Researcher: The target is the anti-sigma B factor antagonist from Ideonella: MSNVTLQGELSIGYAAQQREQLLSAWPSTDADCTLDLSAIEACDSSGVQLLIAAQKSATQRGGHCVITAASDAVRQALSNYGLMSLLDSMDQESAS

The starting design is an 82-residue minibinder: MTKKEIKKIIKILKKFKKILKKEGASKEGRIAVKLAIKQLKELIKMNLMSKANVELAVETVVLFFPDSPEAKKVKKVFDKNN

Structure prediction before any mutation:
């Protein structure tokens, strides 16, 4: 299992950099990945695209990509595209 | 990449989006194509047309639809390998 933390921006000018970091930290031999996105300061449609690609990659490998924490910027971007369900496992962990 | 090449990819993806809507493709797959179009348009507008910047959009579409003729065509334009 690969545990990845991304920082800074998941936005159009930085998404290629963030994608490279994720691919480096999450080898194709791992089916499962956790993503800590609590330190992400900005997220736009490029960030959302990266997240759905990560989710699809995990599913293709027979695993799951779990977002363990999300900043307000990430939450807002996912909400804008109707993809808050990607945070469902995080909601279960942090339910109080 | 050039503006012309990215616009060619956008044209293919717009056709693909219509096909996917009619065929009832998965929500996530349709979003992947929709976001790819949006991202590519923004890359042109911001003059951020490097291959690395385009790659996220193209590879995500290919990931969701590896056997689709439209996705394969987009990949060919992106690769431009002889």
């Amino acid at each position: 299992m690969s545990n990845v933390t991304l920082q800074g921006e998941l936005s159009i000018g930085y998404a290629a950099q963030q994608r490279e970091q994720l691919l480096s930290a999450w080898p194709s031999t791992d089916a499962d990945c956790t993503l800590d996105l609590s330190a992400i300061e900005a997220c736009d449609s490029s960030g959302v695209q990266l997240l759905i690609a990560a989710q699809k990659s995990a599913t293709q490998r027979g695993g799951h990509c779990v977002i363990t924490a999300a900043s307000d910027a990430v939450r807002q971007a996912l909400s804008n595209y109707g993809l808050m369900s990607l945070l469902d496992s995080m909601d279960q962990e942090s339910a109080s | 990449m050039t503006k012309k090449e990215i616009k060619k990819i956008i044209k293919i993806l717009k056709k693909f989006k219509k096909i996917l809507k009619k065929e009832g493709a998965s929500k996530e797959g349709r979003i992947a194509v929709k976001l790819a179009i949006k991202q590519l348009k923004e890359l042109i507008k911001m003059n951020l047309m490097s291959k690395a910047n385009v790659e996220l959009a193209v590879e995500t579409v290919v990931l969701f639809f590896p056997d689709s003729p439209e996705a394969k065509k987009v990949k060919k334009v992106f690769d431009k390998n002889n």

Where do they meet?

Modeller: Binder helices 2 and 3 lie across a mostly helical site. The target offers hydrophobic side chains such as Ile12, Leu50, Ile52 and Leu83, polar Ser45, Ser46 and Gln49, and charged Arg19 and Lys56. All structures and outcomes here are computed, so experiments might show something different.

Researcher: The first candidate changes leucine 43 to valine and methionine 46 to leucine. Both original residues, on helix 2, rest against target Ile12. What happens?

Modeller: Predicted binding is essentially unchanged, so the starting design remains the baseline. Leu46 still meets Ile12, while Val43 only grazes it, suggesting some tolerance for smaller hydrophobic residues.

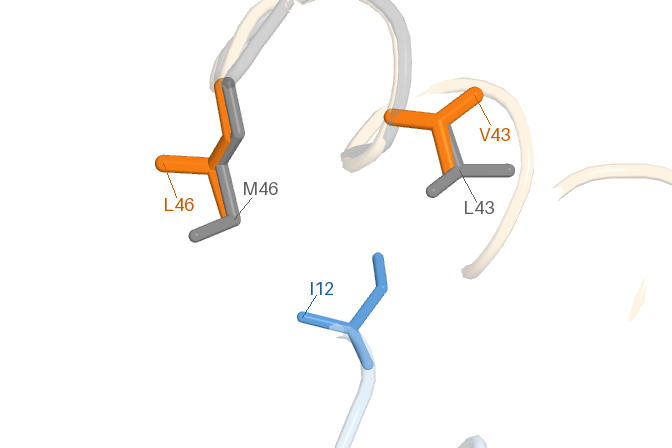
Leucine 43 to valine and methionine 46 to leucine, with old side chains gray, new ones orange and target Ile12 blue. Only one of the repeated predictions is pictured each time, with dashes for its possible hydrogen bonds; only those that persist from model to model count as bonds in the text.

Researcher: What about glutamine 39 to leucine with leucine 63 to proline? Gln39, on helix 2, hydrogen-bonds to the target's Ser45 backbone and touches Ser46 and Gln49. Leu63, on helix 3, contacts target Ala53 and Lys56.

Modeller: This candidate is predicted to bind far worse. Leu39 trades its polar partners for target Ile12, and Pro63 has only a backbone hydrogen bond to target Gln60. Proline may also distort the helix, but either edit could be responsible.

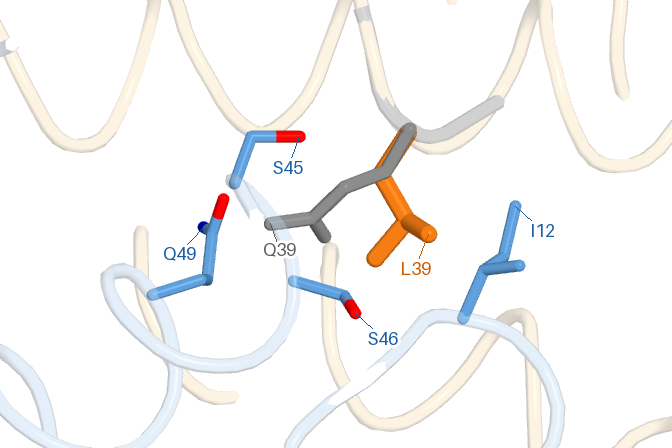
Glutamine 39 to leucine, with target Ile12, Ser45, Ser46 and Gln49.

Researcher: And glutamine 39 to valine with phenylalanine 64 to threonine? The helix 3 phenylalanine lies against target Ile52 and Lys56.

Modeller: It ranks about level with the baseline. Val39 keeps glutamine's neighbors without the hydrogen bond, and Thr64 retains only Lys56. New contacts elsewhere, including a bond from binder Thr60 to the target's Gln49 backbone, may compensate.

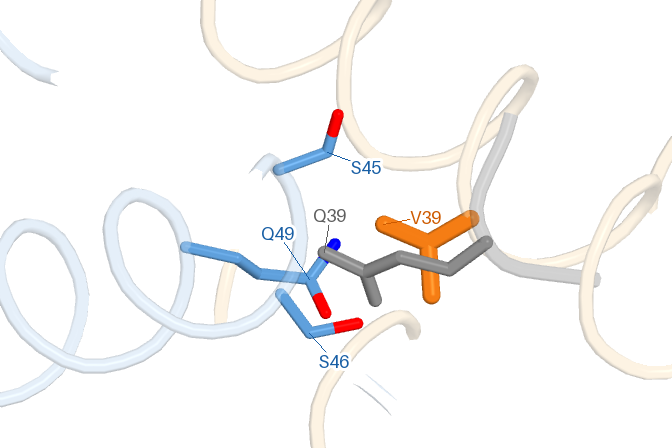
Glutamine 39 to valine, with target Ser45, Ser46 and Gln49.

Researcher: Next is glutamine 39 to glutamate with glutamate 55 to isoleucine. Glu55, on helix 3, forms a salt bridge with target Arg19.

Modeller: The computed effect is neutral. Glu39 makes little contact, while Ile55 leans on Arg19. Binder Glu59 takes over the salt bridge, which may cushion the loss.

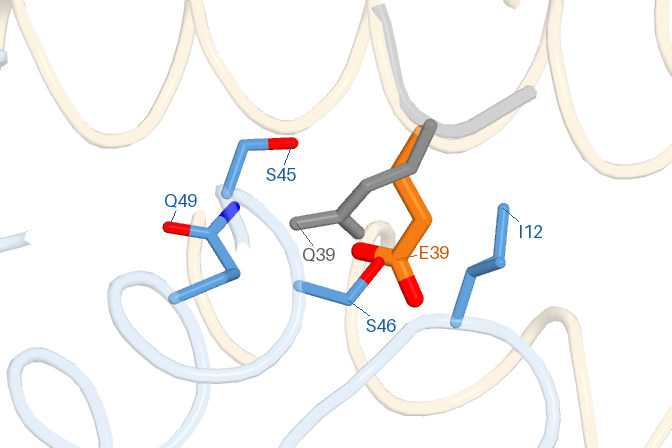
Glutamine 39 to glutamate, with target Ile12, Ser45, Ser46 and Gln49.

Researcher: How about glutamate 28 to lysine with threonine 60 to valine? Glu28, on helix 2, skims target Ile52, and Thr60, on helix 3, contacts target Gln49 and Ala53.

Modeller: Together they are predicted to weaken binding. Lys28 reaches target Leu86, and Val60 keeps threonine's partners. The charge reversal or the missing hydroxyl could matter, but the contacts don't settle it.

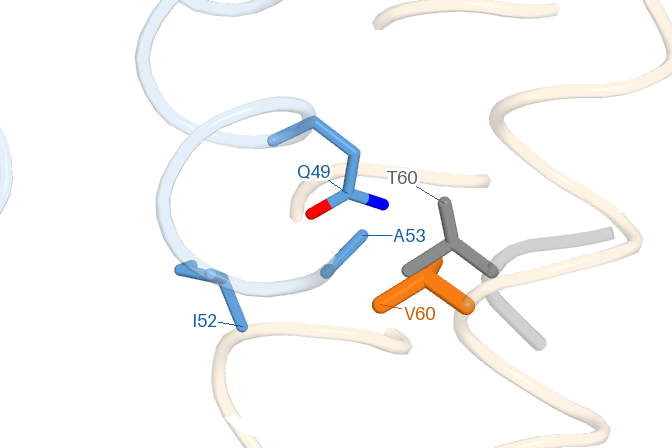
Threonine 60 to valine, with target Gln49, Ile52 and Ala53.

Researcher: What does asparagine 53 to phenylalanine do? This helix 3 asparagine hardly reaches target Ile12 and Ala16.

Modeller: Predicted binding stays about the same. The ring settles against target Gly13 and Ala16, so extra contact here apparently adds little.

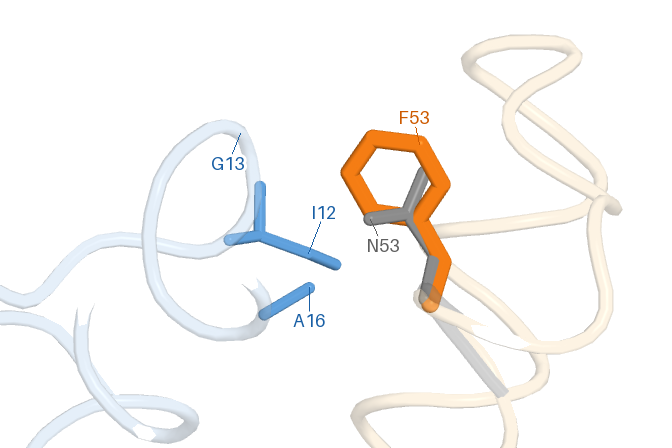
Asparagine 53 to phenylalanine, with target Ile12, Gly13 and Ala16.

Researcher: And phenylalanine 64 to leucine, replacing the ring against target Ile52 and Lys56?

Modeller: That is computed to be unfavorable. Leu64 keeps Lys56 but loses Ile52. Shorter reach may be the cause, though threonine loses the same contact without an overall penalty when paired with Val39.

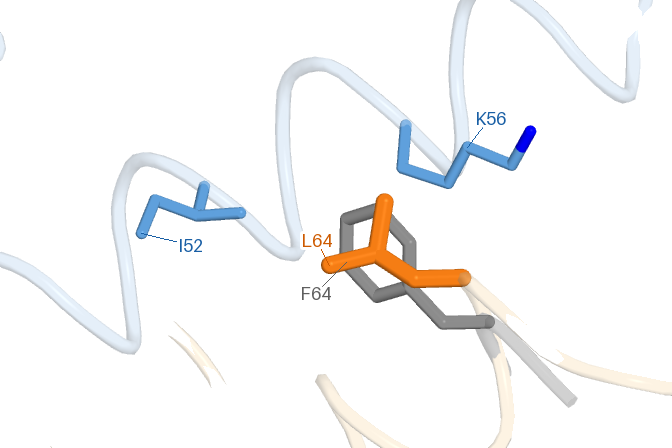
Phenylalanine 64 to leucine, with target Ile52 and Lys56.

Researcher: Consider isoleucine 31 to histidine with leucine 56 to methionine. Ile31, on helix 2, touches target Leu83. Leu56, on helix 3, sits among target Arg19, Gln49 and Leu50.

Modeller: The candidate ranks lower. His31 still meets Leu83, while Met56 exchanges Gln49 for target Ala15 and Ser46, and binder Glu55 loses its salt bridge. That rearrangement, or a polar ring against leucine, may be the cost.

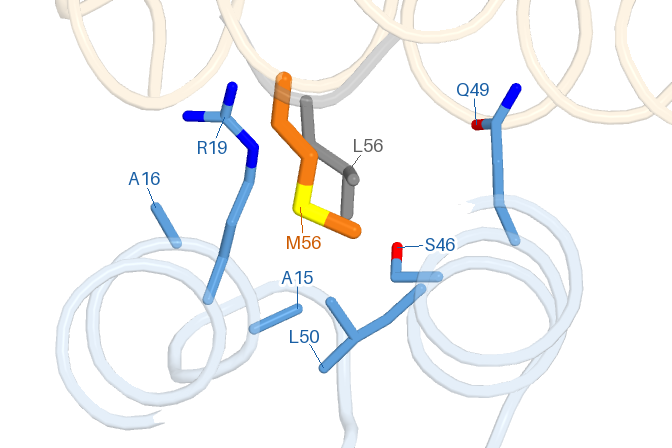
Leucine 56 to methionine, with target Ala15, Arg19, Ser46, Gln49 and Leu50.

Researcher: What about leucine 56 to lysine with lysine 38 to asparagine? Lys38, on helix 2, rests on target Ser45.

Modeller: This pair is predicted to weaken binding greatly. Asn38 hydrogen-bonds to target Tyr81, but the new lysine leaves leucine's partners for target Ala16, and the Glu55 salt bridge disappears. A positive charge probably fits poorly near target Arg19, though its effect isn't isolated.

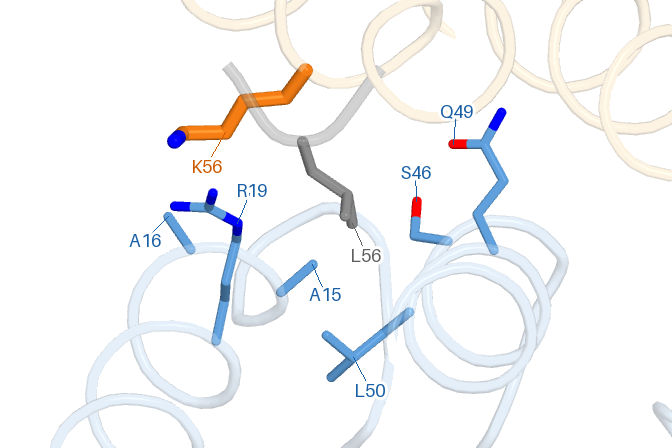
Leucine 56 to lysine, with target Ala16, Arg19, Gln49 and Leu50.

Researcher: And glutamine 39 to asparagine, shortening the side chain beside target Ser45, Ser46 and Gln49?

Modeller: It is predicted to strengthen binding, and this candidate becomes the baseline. Asn39 hydrogen-bonds to the backbones of both serines and the side chains of Ser45 and Gln49. The shorter amide seems better placed for this polar patch.

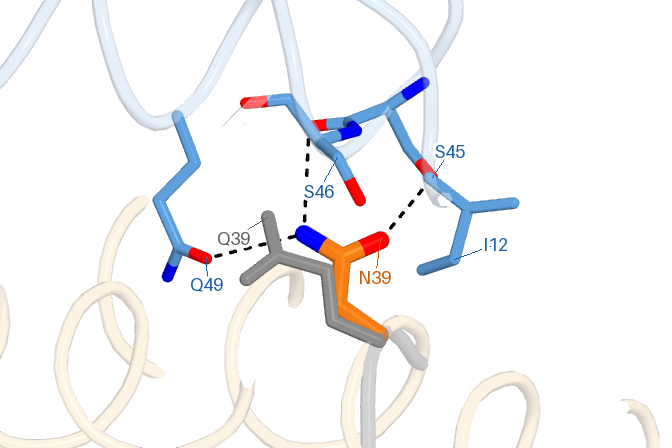
Glutamine 39 to asparagine, with target Ile12, Ser45, Ser46 and Gln49.

Researcher: With Asn39 carried forward, what does phenylalanine 64 to tyrosine do beside target Ile52 and Lys56?

Modeller: The ranking hardly moves, so the baseline keeps phenylalanine. Tyr64 preserves both contacts and hydrogen-bonds to the Ile52 backbone, perhaps just repaying the cost of taking its hydroxyl out of water.

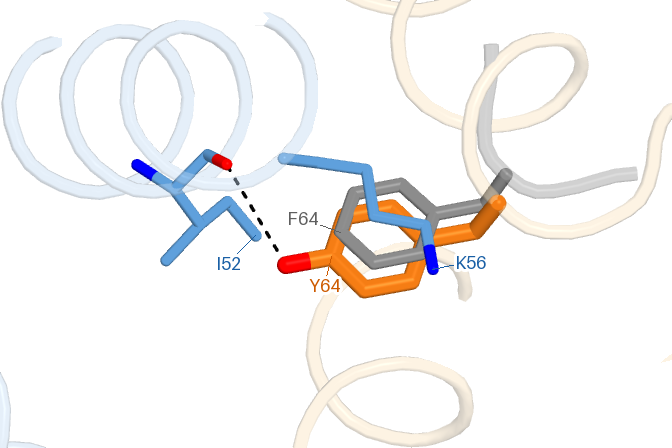
Phenylalanine 64 to tyrosine, with target Ile52 and Lys56.

Researcher: What about alanine 32 to leucine? This helix 2 alanine lightly brushes target Gln49 and Ile52.

Modeller: The candidate is predicted to bind worse. Leu32 makes the same faint contacts, which leaves the decline unexplained.

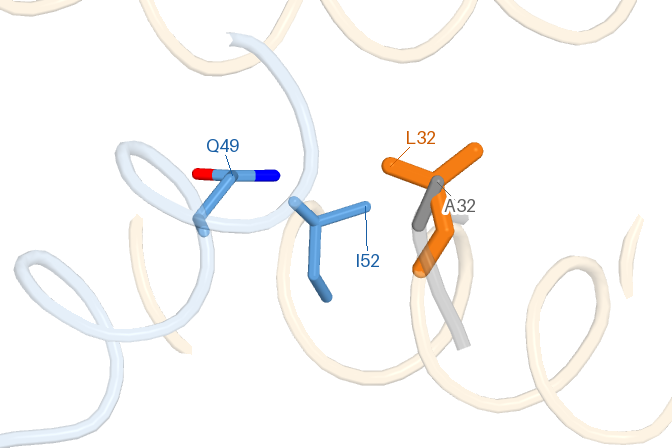
Alanine 32 to leucine, with target Gln49 and Ile52.

Researcher: A turn along is leucine 35 to threonine. The leucine contacts target Ser45, Val48, Gln49 and Tyr81.

Modeller: No clear change is predicted, and the baseline stands. Thr35 loses Val48 but hydrogen-bonds to Gln49, plausibly an even trade.

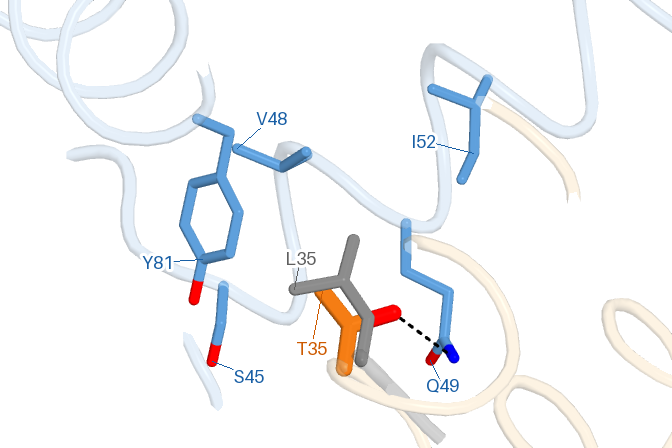
Leucine 35 to threonine, with target Ser45, Val48, Gln49 and Tyr81.

Researcher: How do leucine 43 to glutamate and leucine 63 to threonine fare? Leu43 meets target Ile12, and Leu63 now touches target Ala53, Lys56 and Gln60.

Modeller: They are computed to be unfavorable. Glu43 scarcely reaches Ile12, and Thr63 loses Ala53 while keeping Lys56 and a backbone bond to Gln60. Both give up hydrophobic contact, so either may contribute.

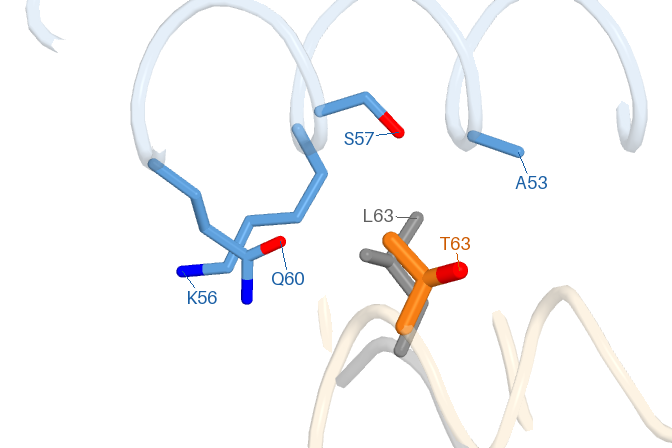
Leucine 63 to threonine, with target Ala53, Lys56, Ser57 and Gln60.

Researcher: And asparagine 53 to methionine with leucine 56 to threonine? Asn53 grazes target Ile12 and Ala16, while Leu56 currently contacts target Ala15, Arg19 and Leu50.

Modeller: This ranks lower than the baseline. Met53 stays peripheral, and Thr56 touches target Arg19 and Gln49 but loses Ala15 and Leu50. Threonine may be too small and polar there, although the edits aren't separated.

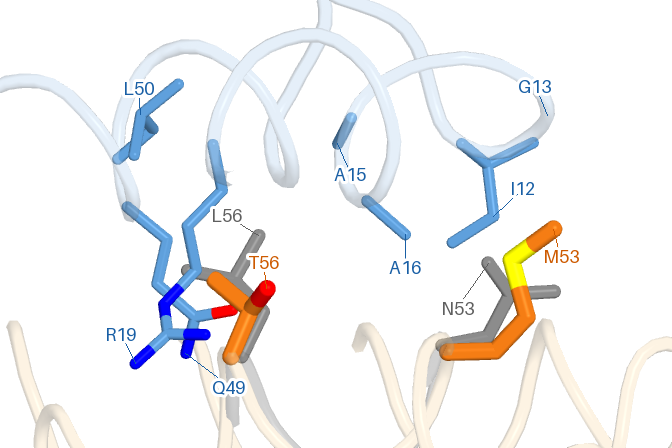
Asparagine 53 to methionine and leucine 56 to threonine, with target Ile12, Ala15, Ala16, Arg19, Gln49 and Leu50.

Researcher: What about alanine 57 to asparagine with phenylalanine 64 to tyrosine? Ala57, on helix 3, only just reaches target Gln49, and Phe64 lies against target Ile52 and Lys56.

Modeller: The pair is predicted to bind better, and both edits join the baseline. Asn57 hydrogen-bonds to Gln49 in place of binder Asn39, and Tyr64 again bonds to the Ile52 backbone. Since tyrosine alone is neutral, Asn57 probably makes the difference, by itself or together with it.

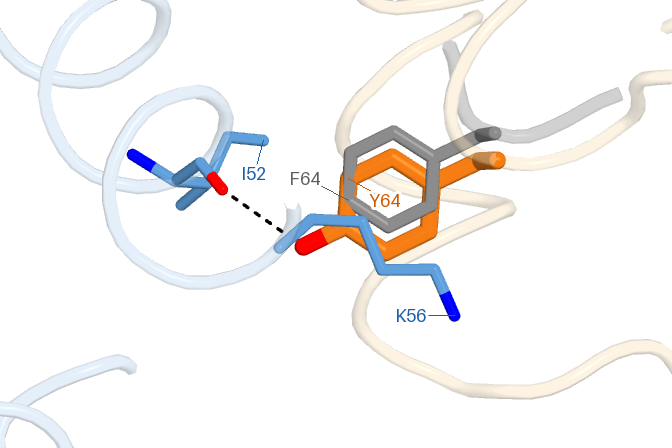
Phenylalanine 64 to tyrosine, beside target Ile52 and Lys56.

Researcher: Next is glutamate 28 to methionine with asparagine 81 to serine. Glu28 skims target Ile52, Leu83 and Leu86, while Asn81, in a binder loop, has no lasting target contact.

Modeller: This is computed to be favorable, and both edits are carried forward. Met28 nestles against Ile52 and Leu83, while Ser81 remains unengaged. Replacing a charge beside a hydrophobic patch is a plausible reason, though neither edit appears alone.

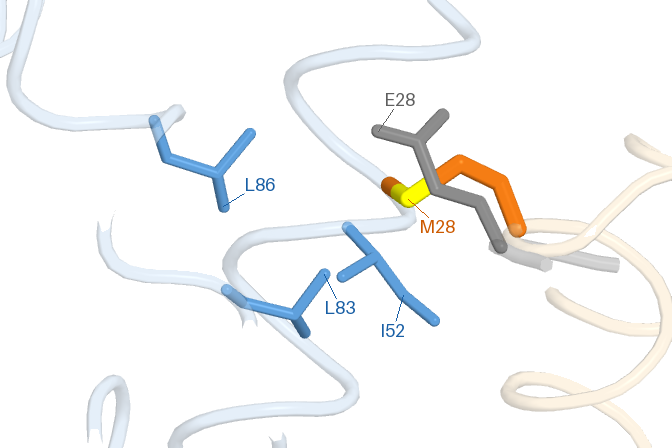
Glutamate 28 to methionine, with target Ile52, Leu83 and Leu86.

Researcher: And alanine 52 to leucine with leucine 63 to phenylalanine, both on helix 3? Ala52 brushes target Ala16, and Leu63 contacts target Ala53 and Lys56.

Modeller: Binding is predicted to weaken, so neither is kept. Leu52 meets target Ala16 and Glu20, while Phe63 adds target Ser57 and a backbone bond to Gln60. These added contacts don't explain the loss.

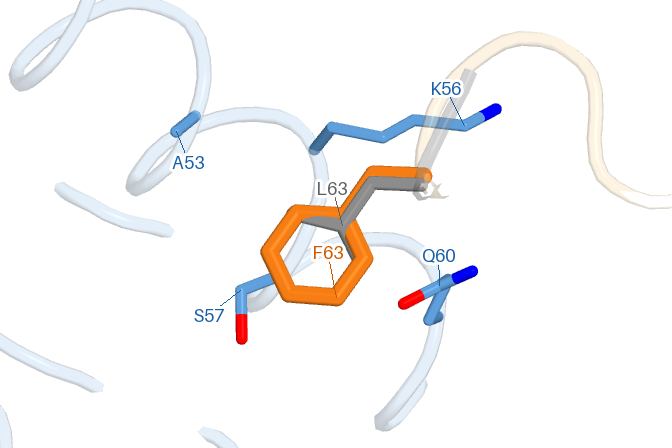
Leucine 63 to phenylalanine, with target Ala53, Lys56, Ser57 and Gln60.

Researcher: Which design ranks highest overall?

Modeller: The one carrying Met28, Asn39, Asn57, Tyr64 and Ser81: MTKKEIKKIIKILKKFKKILKKEGASKMGRIAVKLAIKNLKELIKMNLMSKANVELNVETVVLYFPDSPEAKKVKKVFDKSN

It is predicted to bind far better than the start, with a confidently modelled interface.

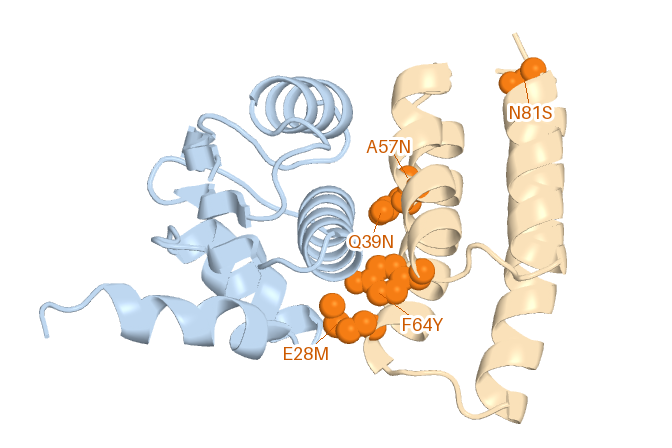
The final complex, with the target pale blue, the binder pale orange and side chains that differ from the start as orange spheres.

Researcher: What does this target want from a binder?

Modeller: The predictions favor short amides at the polar center: binder Asn39 for target Ser45 and Ser46, and probably Asn57 for target Gln49. Around them they favor hydrophobic side chains, with Met28 and Ile31 against target Leu83, Leu56 against target Arg19 and Leu50, Leu63 against target Ala53, and an aromatic ring at 64 reaching target Ile52. Binder positions 43 and 46 accept smaller hydrophobic residues beside target Ile12, and 35 accepts leucine or threonine.

They disfavor leucine at binder positions 32 and 64. Every candidate replacing Leu56 or Leu63 also ranks lower, especially those with lysine at 56 or proline at 63. Those edits all come paired with others, but the predictions favor keeping both leucines.